Interface mutations in a nanobody directed at a DUF1801 domain-containing protein

The target was a DUF1801 domain-containing protein: METKTTTIDQYLKTVDADKRRVLEDIRSSIRALVPDAVECINYGVPTFKLNGKNLIHFAAAKNHCSLFPGPGAIAAFSEELTAFATSKGTIRFTVESPLPKSLVRKIVKHLVEKTSSRA

The starting nanobody, numbered sequentially along its chain, was: QVQLVESGGGLVQAGGSLRLSCAASGIDIDDYAFGWYRQAPGKERELVAGILHDEELEYYADSVKGRFTISRDNAKNTVYLQMNSLKPEDTAVYYCAATDMDDLEEHYWGQGTQVTVSS

In silico complex, binder last:
Amino acid sequence: METKTTTIDQYLKTVDADKRRVLEDIRSSIRALVPDAVECINYGVPTFKLNGKNLIHFAAAKNHCSLFPGPGAIAAFSEELTAFATSKGTIRFTVESPLPKSLVRKIVKHLVEKTSSRA
Amino acid sequence: QVQLVESGGGLVQAGGSLRLSCAASGIDIDDYAFGWYRQAPGKERELVAGILHDEELEYYADSVKGRFTISRDNAKNTVYLQMNSLKPEDTAVYYCAATDMDDLEEHYWGQGTQVTVSS
């Protein structure tokens, strides 16, 4: 049986200590902003779900870390993201140049509003 | 119209190798995460390998780690699964699936390709 990476805690134990600290900061920010979000692992990476749908993912790669907020969020924050490498649905950052906490909070709030947009 | 076409399945002796291909049309594979799933008769479908649209991030189920490798060739718009050291337990229909990770309910699926590993 198995030592599987089935929780974010288990995932982060496999990550180098410097990357783990940066990703823990992101995880803590999401938990504080979205206490109803549920942690899980999707496609092998840490994921938060809200109301049964994926809210945001993050991961450690060999030479960087990634946040996966989706293409809509990346477009919405394009001016704030000029210092970071981005693709359609991914923001790359490093331990040396982490995403600012305020930017992470803004991105997460944006995603919550889109997920909860109903009046 | 989005189409995923798997190929490369067949009958192989235990210990052998196969390479599955998933040719995509109607989408650019750069925009999607891809998974290879398998389903044996009477069993639930399981994700065995995944590759995120951050192409340095790969996922493997414990049952296939070290034996299977997922990859993509953007020039051919094709995702591959290299399967080495095959076991009878790997016998299944293998499916390629694409998702943007923002909503896992919006998968595109191929028709599947049969892999049969004889002892």

All structures and effects on binding were computational predictions rather than measurements.

1. The first mutant was G35V+E56P+L57V+T99S. In the starting template, nanobody Leu57 rested against target Ala59, Ala61 and Phe68, and Glu56 grazed target Ala61, His64 and Arg92. Thr99 leaned on target Tyr43, which Gly35 only brushed. For this variant, binding probably deteriorated. No reliable binding mode emerged, leaving the cause unresolved.

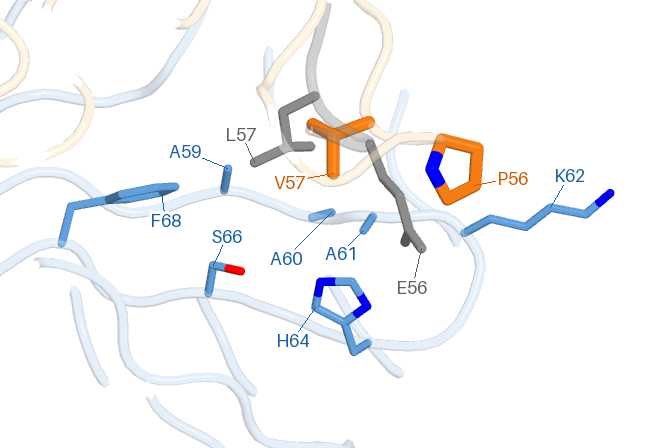
L57V and E56P near target Ala59, Ala61, His64 and Phe68, with old side chains gray, new ones orange and target residues blue. Throughout, dashed lines are the polar contacts of just the one model drawn; the text follows the consensus of the predictions, so the two can differ.

2. F34M+E56D+D102S altered Glu56 and two other marginal contacts: Phe34 near target Tyr43, and Asp102 near target Asn54 and the Pro69–Pro71 loop. As a result, predicted affinity was neither gained nor lost, and the template stayed. Asp56 settled against target His64 while nanobody Asp54 left target Phe68, changes that may have offset each other.

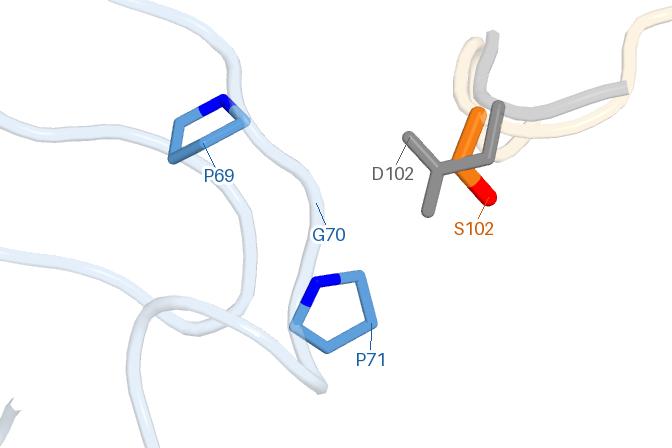
D102S beside target Pro69, Gly70 and Pro71.

3. F34V+L57F shrank the peripheral Phe34 and enlarged Leu57, which covered target Ala59, Ala61 and Phe68. Versus the template, the mutant was predicted to bind equally well, and it was not kept. The ring additionally reached target Ala60 and Ser66, but Asp54 lost target Phe68 and Glu105 lost its salt bridge to target Lys53, perhaps cancelling any benefit.

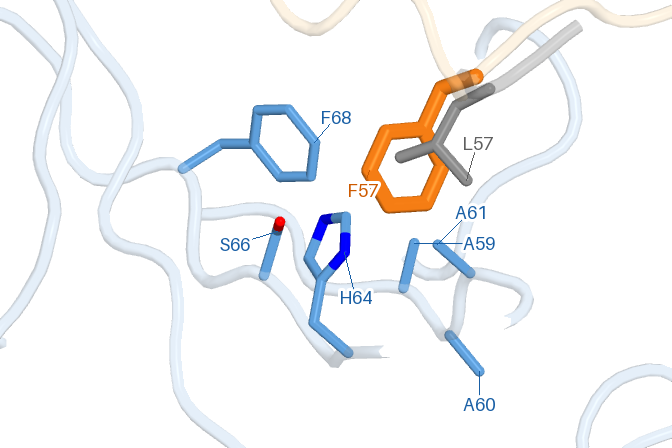
L57F among target Ala59, Ala60, Ala61, Ser66 and Phe68.

4. D54Y+T99W introduced two aromatic residues. Asp54 had hydrogen-bonded to target His64 and Ser66, contacted Phe68 and paired with Arg92, while Thr99 lay against target Tyr43. The mutations presumably made the binder inferior to the template. The complex could not be modelled with confidence, plausibly because tyrosine lacked the compact carboxylate that suited this polar site, although Trp99 could also have contributed.

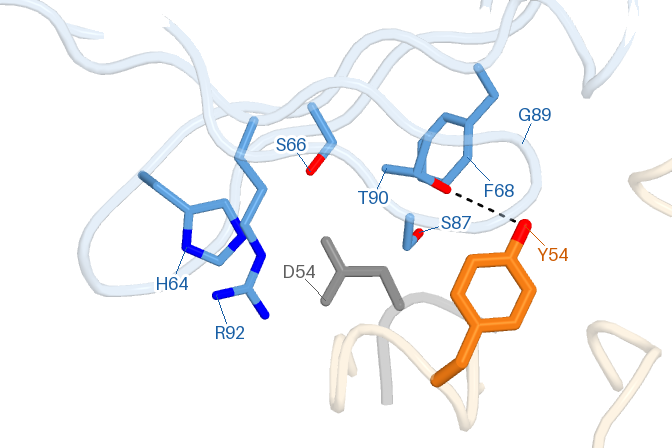
D54Y near target His64, Ser66, Phe68 and Arg92.

5. G50N+T99R changed two neighbours of target Tyr43, with Gly50 skimming it and Thr99 in closer contact. For this variant, binding probably weakened. Its placement was uncertain, and crowding around the tyrosine by either new side chain was only one possible explanation.

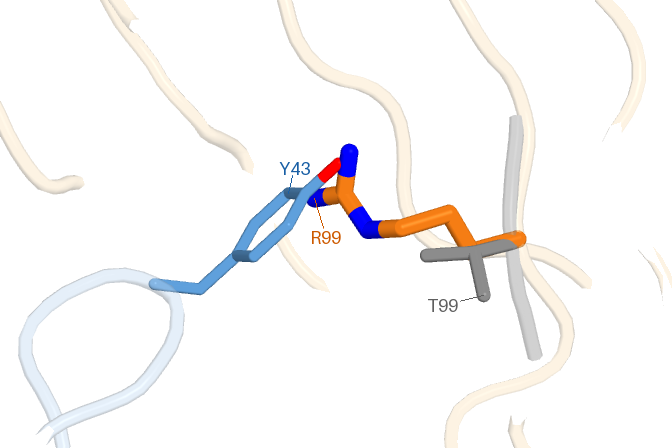
T99R beside target Tyr43, with the mutant superimposed on the template's pose.

6. E56D+L57I made conservative changes in CDR2, where Glu56 hardly reached target Ala61, His64 and Arg92, and Leu57 lay on target Ala59, Ala61 and Phe68. Predicted affinity was gained, and the mutant became the template. Asp56 met target His64 and formed a salt bridge with Arg92, while Ile57 retained target Ala59 and Phe68. In CDR3, Leu104 and Glu105 loosened from target Asn54 and Lys53. The shorter acid may have placed its charge better, but E56D had brought no gain in mutant 2, so its context apparently mattered.

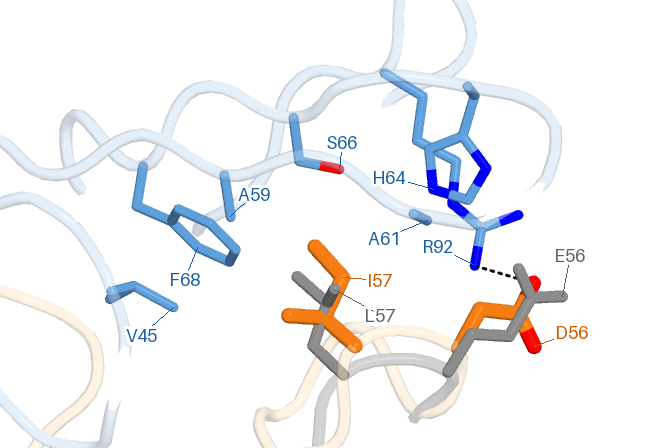
L57I and E56D near target Ala59, His64, Phe68 and Arg92.

7. G35W+D56N+I57L+L104E neutralised Asp56, the partner of target Arg92, and restored leucine beside target Ala59 and Phe68. Gly35 and Leu104 had only grazed target Tyr43 and Asn54, respectively. Versus the template, the mutant was predicted to bind worse. No dependable complex was obtained; the missing charge and the bulk of Trp35 were both plausible causes.

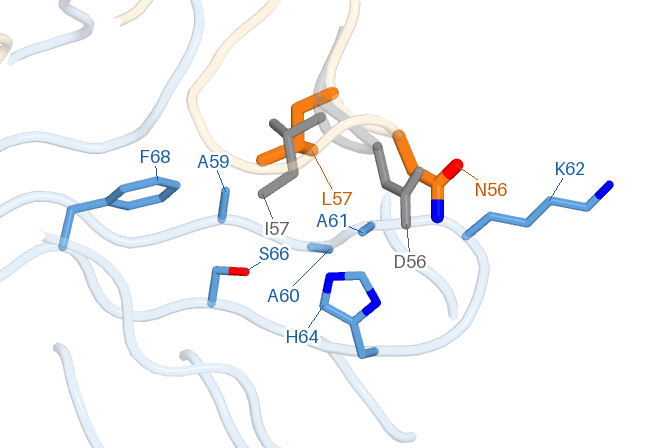
I57L and D56N near target Ala59, Ala61, His64 and Phe68.

8. L52I+D102W replaced Leu52, which contacted target Tyr43, Val45 and Phe68, and Asp102, which now touched target Pro71 and paired with Lys114. The binder was presumably on par with the template, which was retained. Trp102 spread over target Pro69, Gly70, Pro71 and Gly89, but the salt bridge disappeared and Ile52 lost target Tyr43, suggesting an even trade.

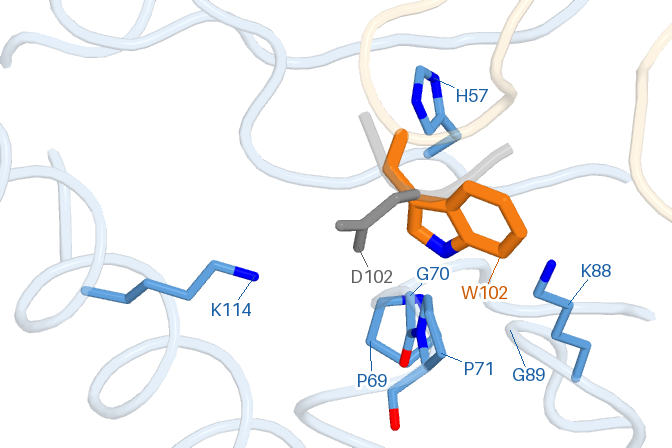
D102W near target Pro69, Gly70, Pro71, Gly89 and Lys114.

9. F34Y+D56I+D102Y+E105P removed the aspartates paired with target Arg92 and Lys114, and changed Phe34 and Glu105, which lightly touched target Tyr43 and Asn54. For this variant, binding probably deteriorated sharply. No trustworthy pose was found. Losing both salt bridges may have been costly, and proline may have distorted CDR3.

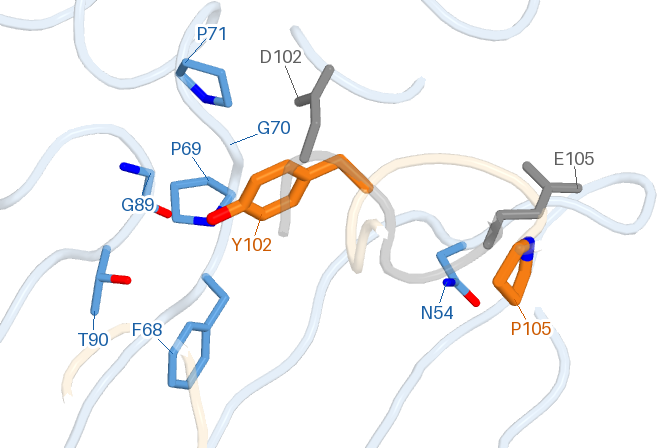
D102Y and E105P near target Asn54, Phe68, Pro69 and Pro71.

10. In F34M+T99A+H107E, the main contact altered was Thr99, which in this template both leaned on and hydrogen-bonded to target Tyr43. Phe34 scarcely reached that tyrosine, and His107 had no stable partner. As a result of these mutations, predicted affinity was lost. The geometry was uncertain, but alanine could not have supplied the side-chain hydrogen bond and probably offered the ring less surface.

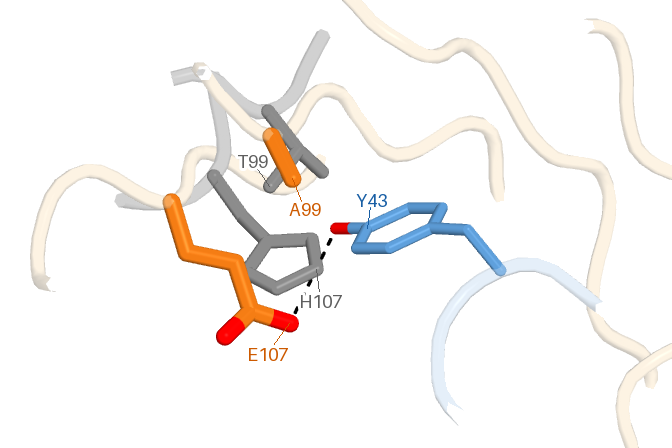
T99A and H107E with target Tyr43.

11. Y59F+A97L removed the hydroxyl of nanobody Tyr59, which lay against target Gly44, and enlarged Ala97 at the fringe of target Tyr43. This presumably left the binder inferior to the template. Without a reliable model of the complex, the contacts could not explain the decline.

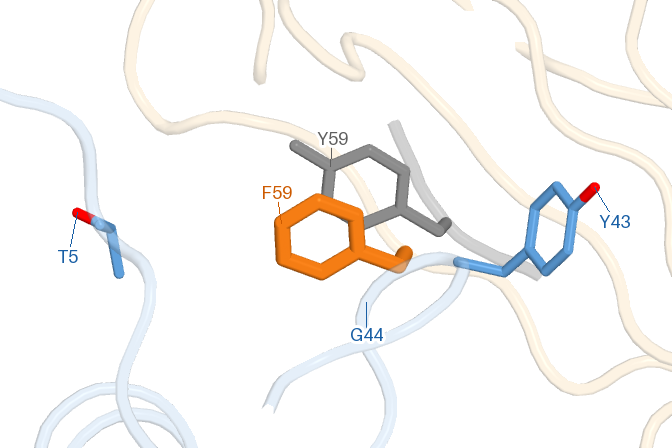
Y59F near target Thr5, Tyr43 and Gly44.

12. T99K+D102W exchanged the threonine bonded to target Tyr43 and the aspartate engaging target Pro71 and Lys114. Versus the template, the mutant was predicted to bind better, and both mutations were carried forward. Lys99 lay against target Tyr43, while Trp102 covered target Phe68–Pro71 and Gly89 and hydrogen-bonded to the Phe68 backbone. Nanobody His53 also gained contact with target Lys88, and Asp103 bonded to the backbone of target Asn54. A flat indole with an NH donor seemed well suited to this proline- and glycine-rich surface. However, D102W had been neutral alongside L52I, so neither mutation could be credited alone.

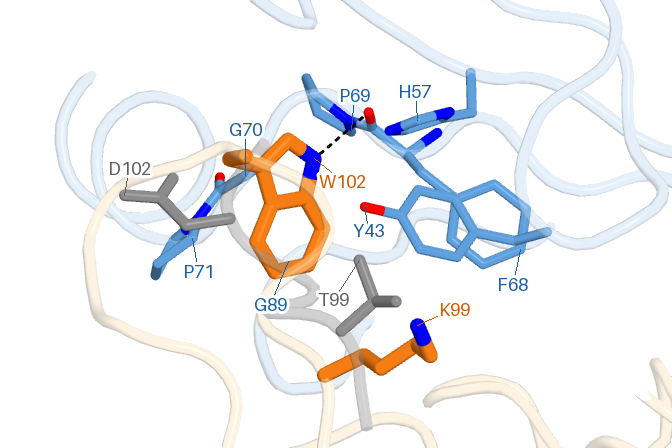
D102W and T99K near target Tyr43, Phe68, Pro69, Pro71 and Gly89.

13. L104E+E105D changed Leu104, now resting on target Pro71, and Glu105, which lacked a lasting contact. For this variant, binding probably persisted unchanged, and the template stayed. In a shifted pose, Glu104 paired with target Lys49 and hydrogen-bonded to target Asn42 and Asn54. Nanobody Ala33 met target Tyr43, and His53 traded packing against target Lys88 for hydrogen bonds to its backbone and to Thr90. These gains may have been balanced by Asp54 losing target Ser66 and Phe68.

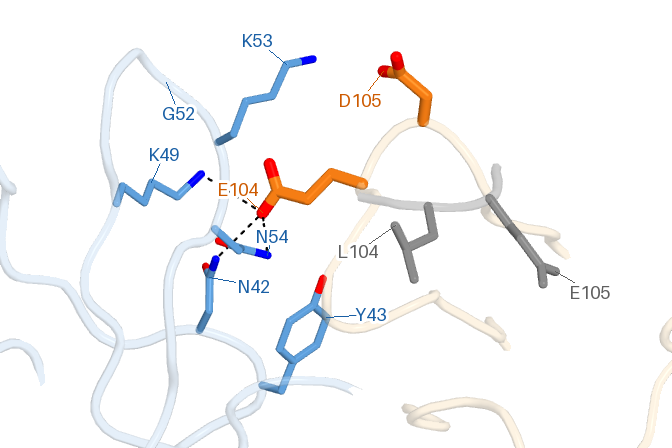
L104E and E105D near target Asn42, Lys49 and Asn54, with the template superimposed on the new pose.

14. F34M+E55P+L104E again replaced the leucine on target Pro71, together with Phe34, now out of steady contact, and Glu55, which grazed target Arg92. A large gain in affinity was predicted, and this mutant became the template. Glu104 again engaged target Lys49, Asn42 and Asn54, this time with the nanobody's Asp54 contacts preserved. Trp102 added target His57, although Asp103 lost its bond to target Asn54. Met34 and Pro55 made no new contacts, but proline may have stiffened CDR2, letting both polar sites be satisfied together.

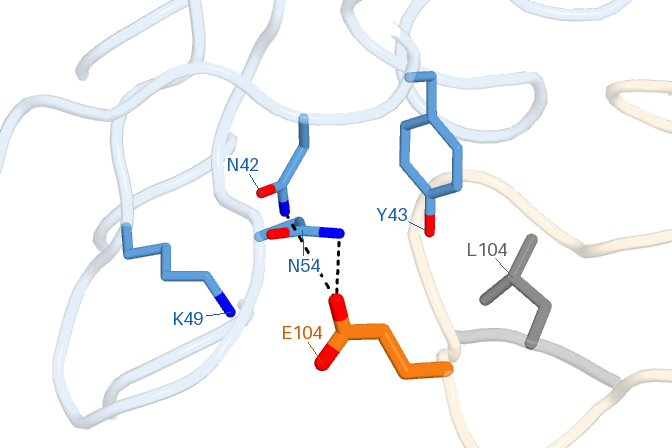
L104E near target Asn42, Lys49 and Asn54, with the earlier binder superimposed on the new pose.

15. D28T+D30S+H53P+E58T replaced three acids without stable target contacts, along with His53, by now only skimming target Ser87, Lys88 and Thr90. Versus the template, the mutant was predicted to bind better, and it was adopted. The contacts did not explain this: Pro53 merely brushed target Phe68 and Thr90, and Glu104 lost its bond to target Asn42. Loop rigidity or reduced negative charge may have helped.

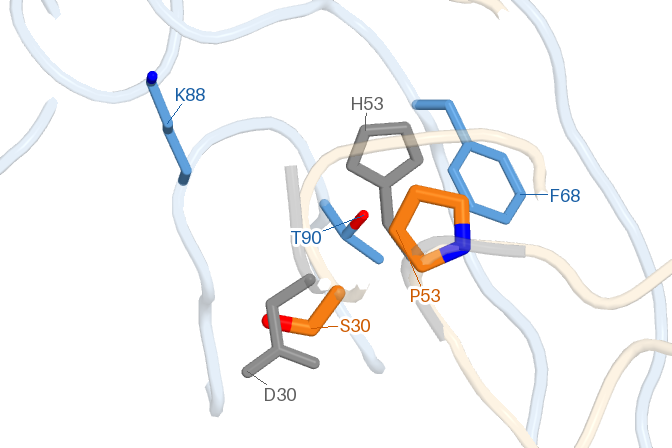
H53P and D30S near target Phe68, Lys88 and Thr90.

16. D31W+L52D+W102L+E104M replaced Asp31 and Glu104, paired with target Lys88 and Lys49; Leu52, resting on target Val45; and Trp102, spanning the target's Pro69 loop. This presumably made the binder far inferior to the template. In a different pose, Trp31 met target Tyr43 and Gly44, Leu102 moved to target Tyr43, Val45, His57 and Phe68, and Met104 reached target Pro71. Asp52 found no steady partner. Hydrophobic contacts apparently could not replace the salt bridges and the indole's fit.

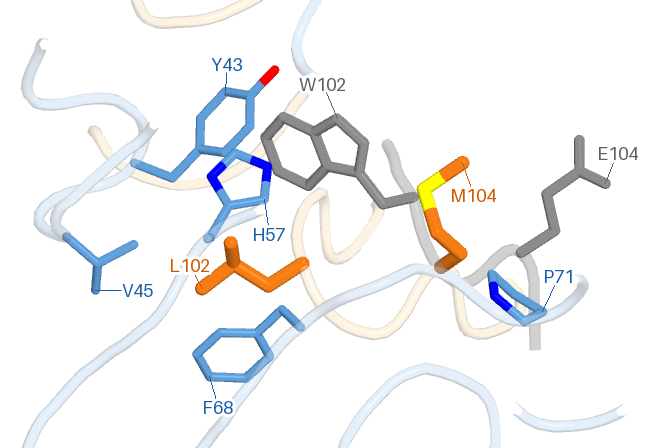
W102L and E104M near target Tyr43, Val45, His57, Phe68 and Pro71, with the template superimposed on the new pose.

The best design was mutant 15, which carried D28T+D30S+F34M+H53P+E55P+E56D+L57I+E58T+T99K+D102W+L104E. Its interface was modelled with confidence, and it was predicted to bind far better than the starting nanobody.

Its sequence was: QVQLVESGGGLVQAGGSLRLSCAASGITISDYAMGWYRQAPGKERELVAGILPDPDITYYADSVKGRFTISRDNAKNTVYLQMNSLKPEDTAVYYCAAKDMWDEEEHYWGQGTQVTVSS

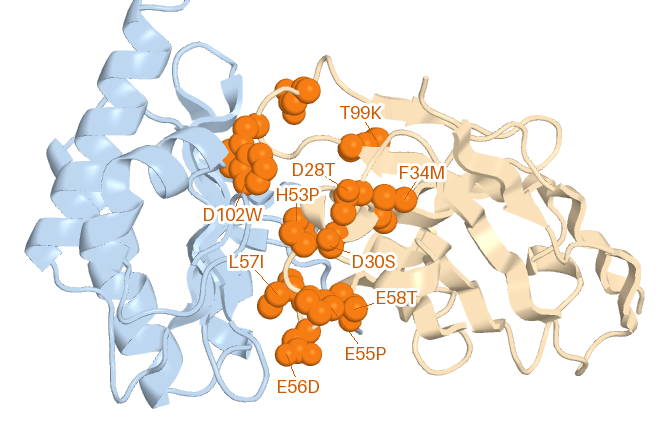
The final complex, with the target pale blue, the nanobody pale orange and side chains differing from the start as orange spheres.

The predictions favoured a hydrophobic centre flanked by acids facing the target's basic residues. Centrally, nanobody Trp102 covered target His57, Phe68–Pro71 and Gly89, while Met101 contacted target Tyr43, His57 and Phe68 and bonded through its backbone to target Asn54 and His57. Nanobody Ala33, Lys99 and the Asp100 backbone held target Tyr43, and Tyr59 met target Gly44. Aliphatic residues at binder positions 52 and 57 suited target Val45, Ala59 and Ala61. At the edges, the preferred binder residues were aspartates at 54 and 56 for target His64 and Arg92, Asp31 for target Lys88, and Glu104 for target Lys49. Prolines at 53 and 55 and fewer non-contacting acids also accompanied gains.

The predictions disfavoured removing the acids paired with those basic residues, placing a charge at binder position 52, or enlarging positions 35, 50 and 97 near target Tyr43. At position 99, threonine and lysine were accommodated, whereas serine, alanine, tryptophan and arginine appeared only in poorer mutants. Because every mutant combined several mutations, these preferences remained inferences about each position.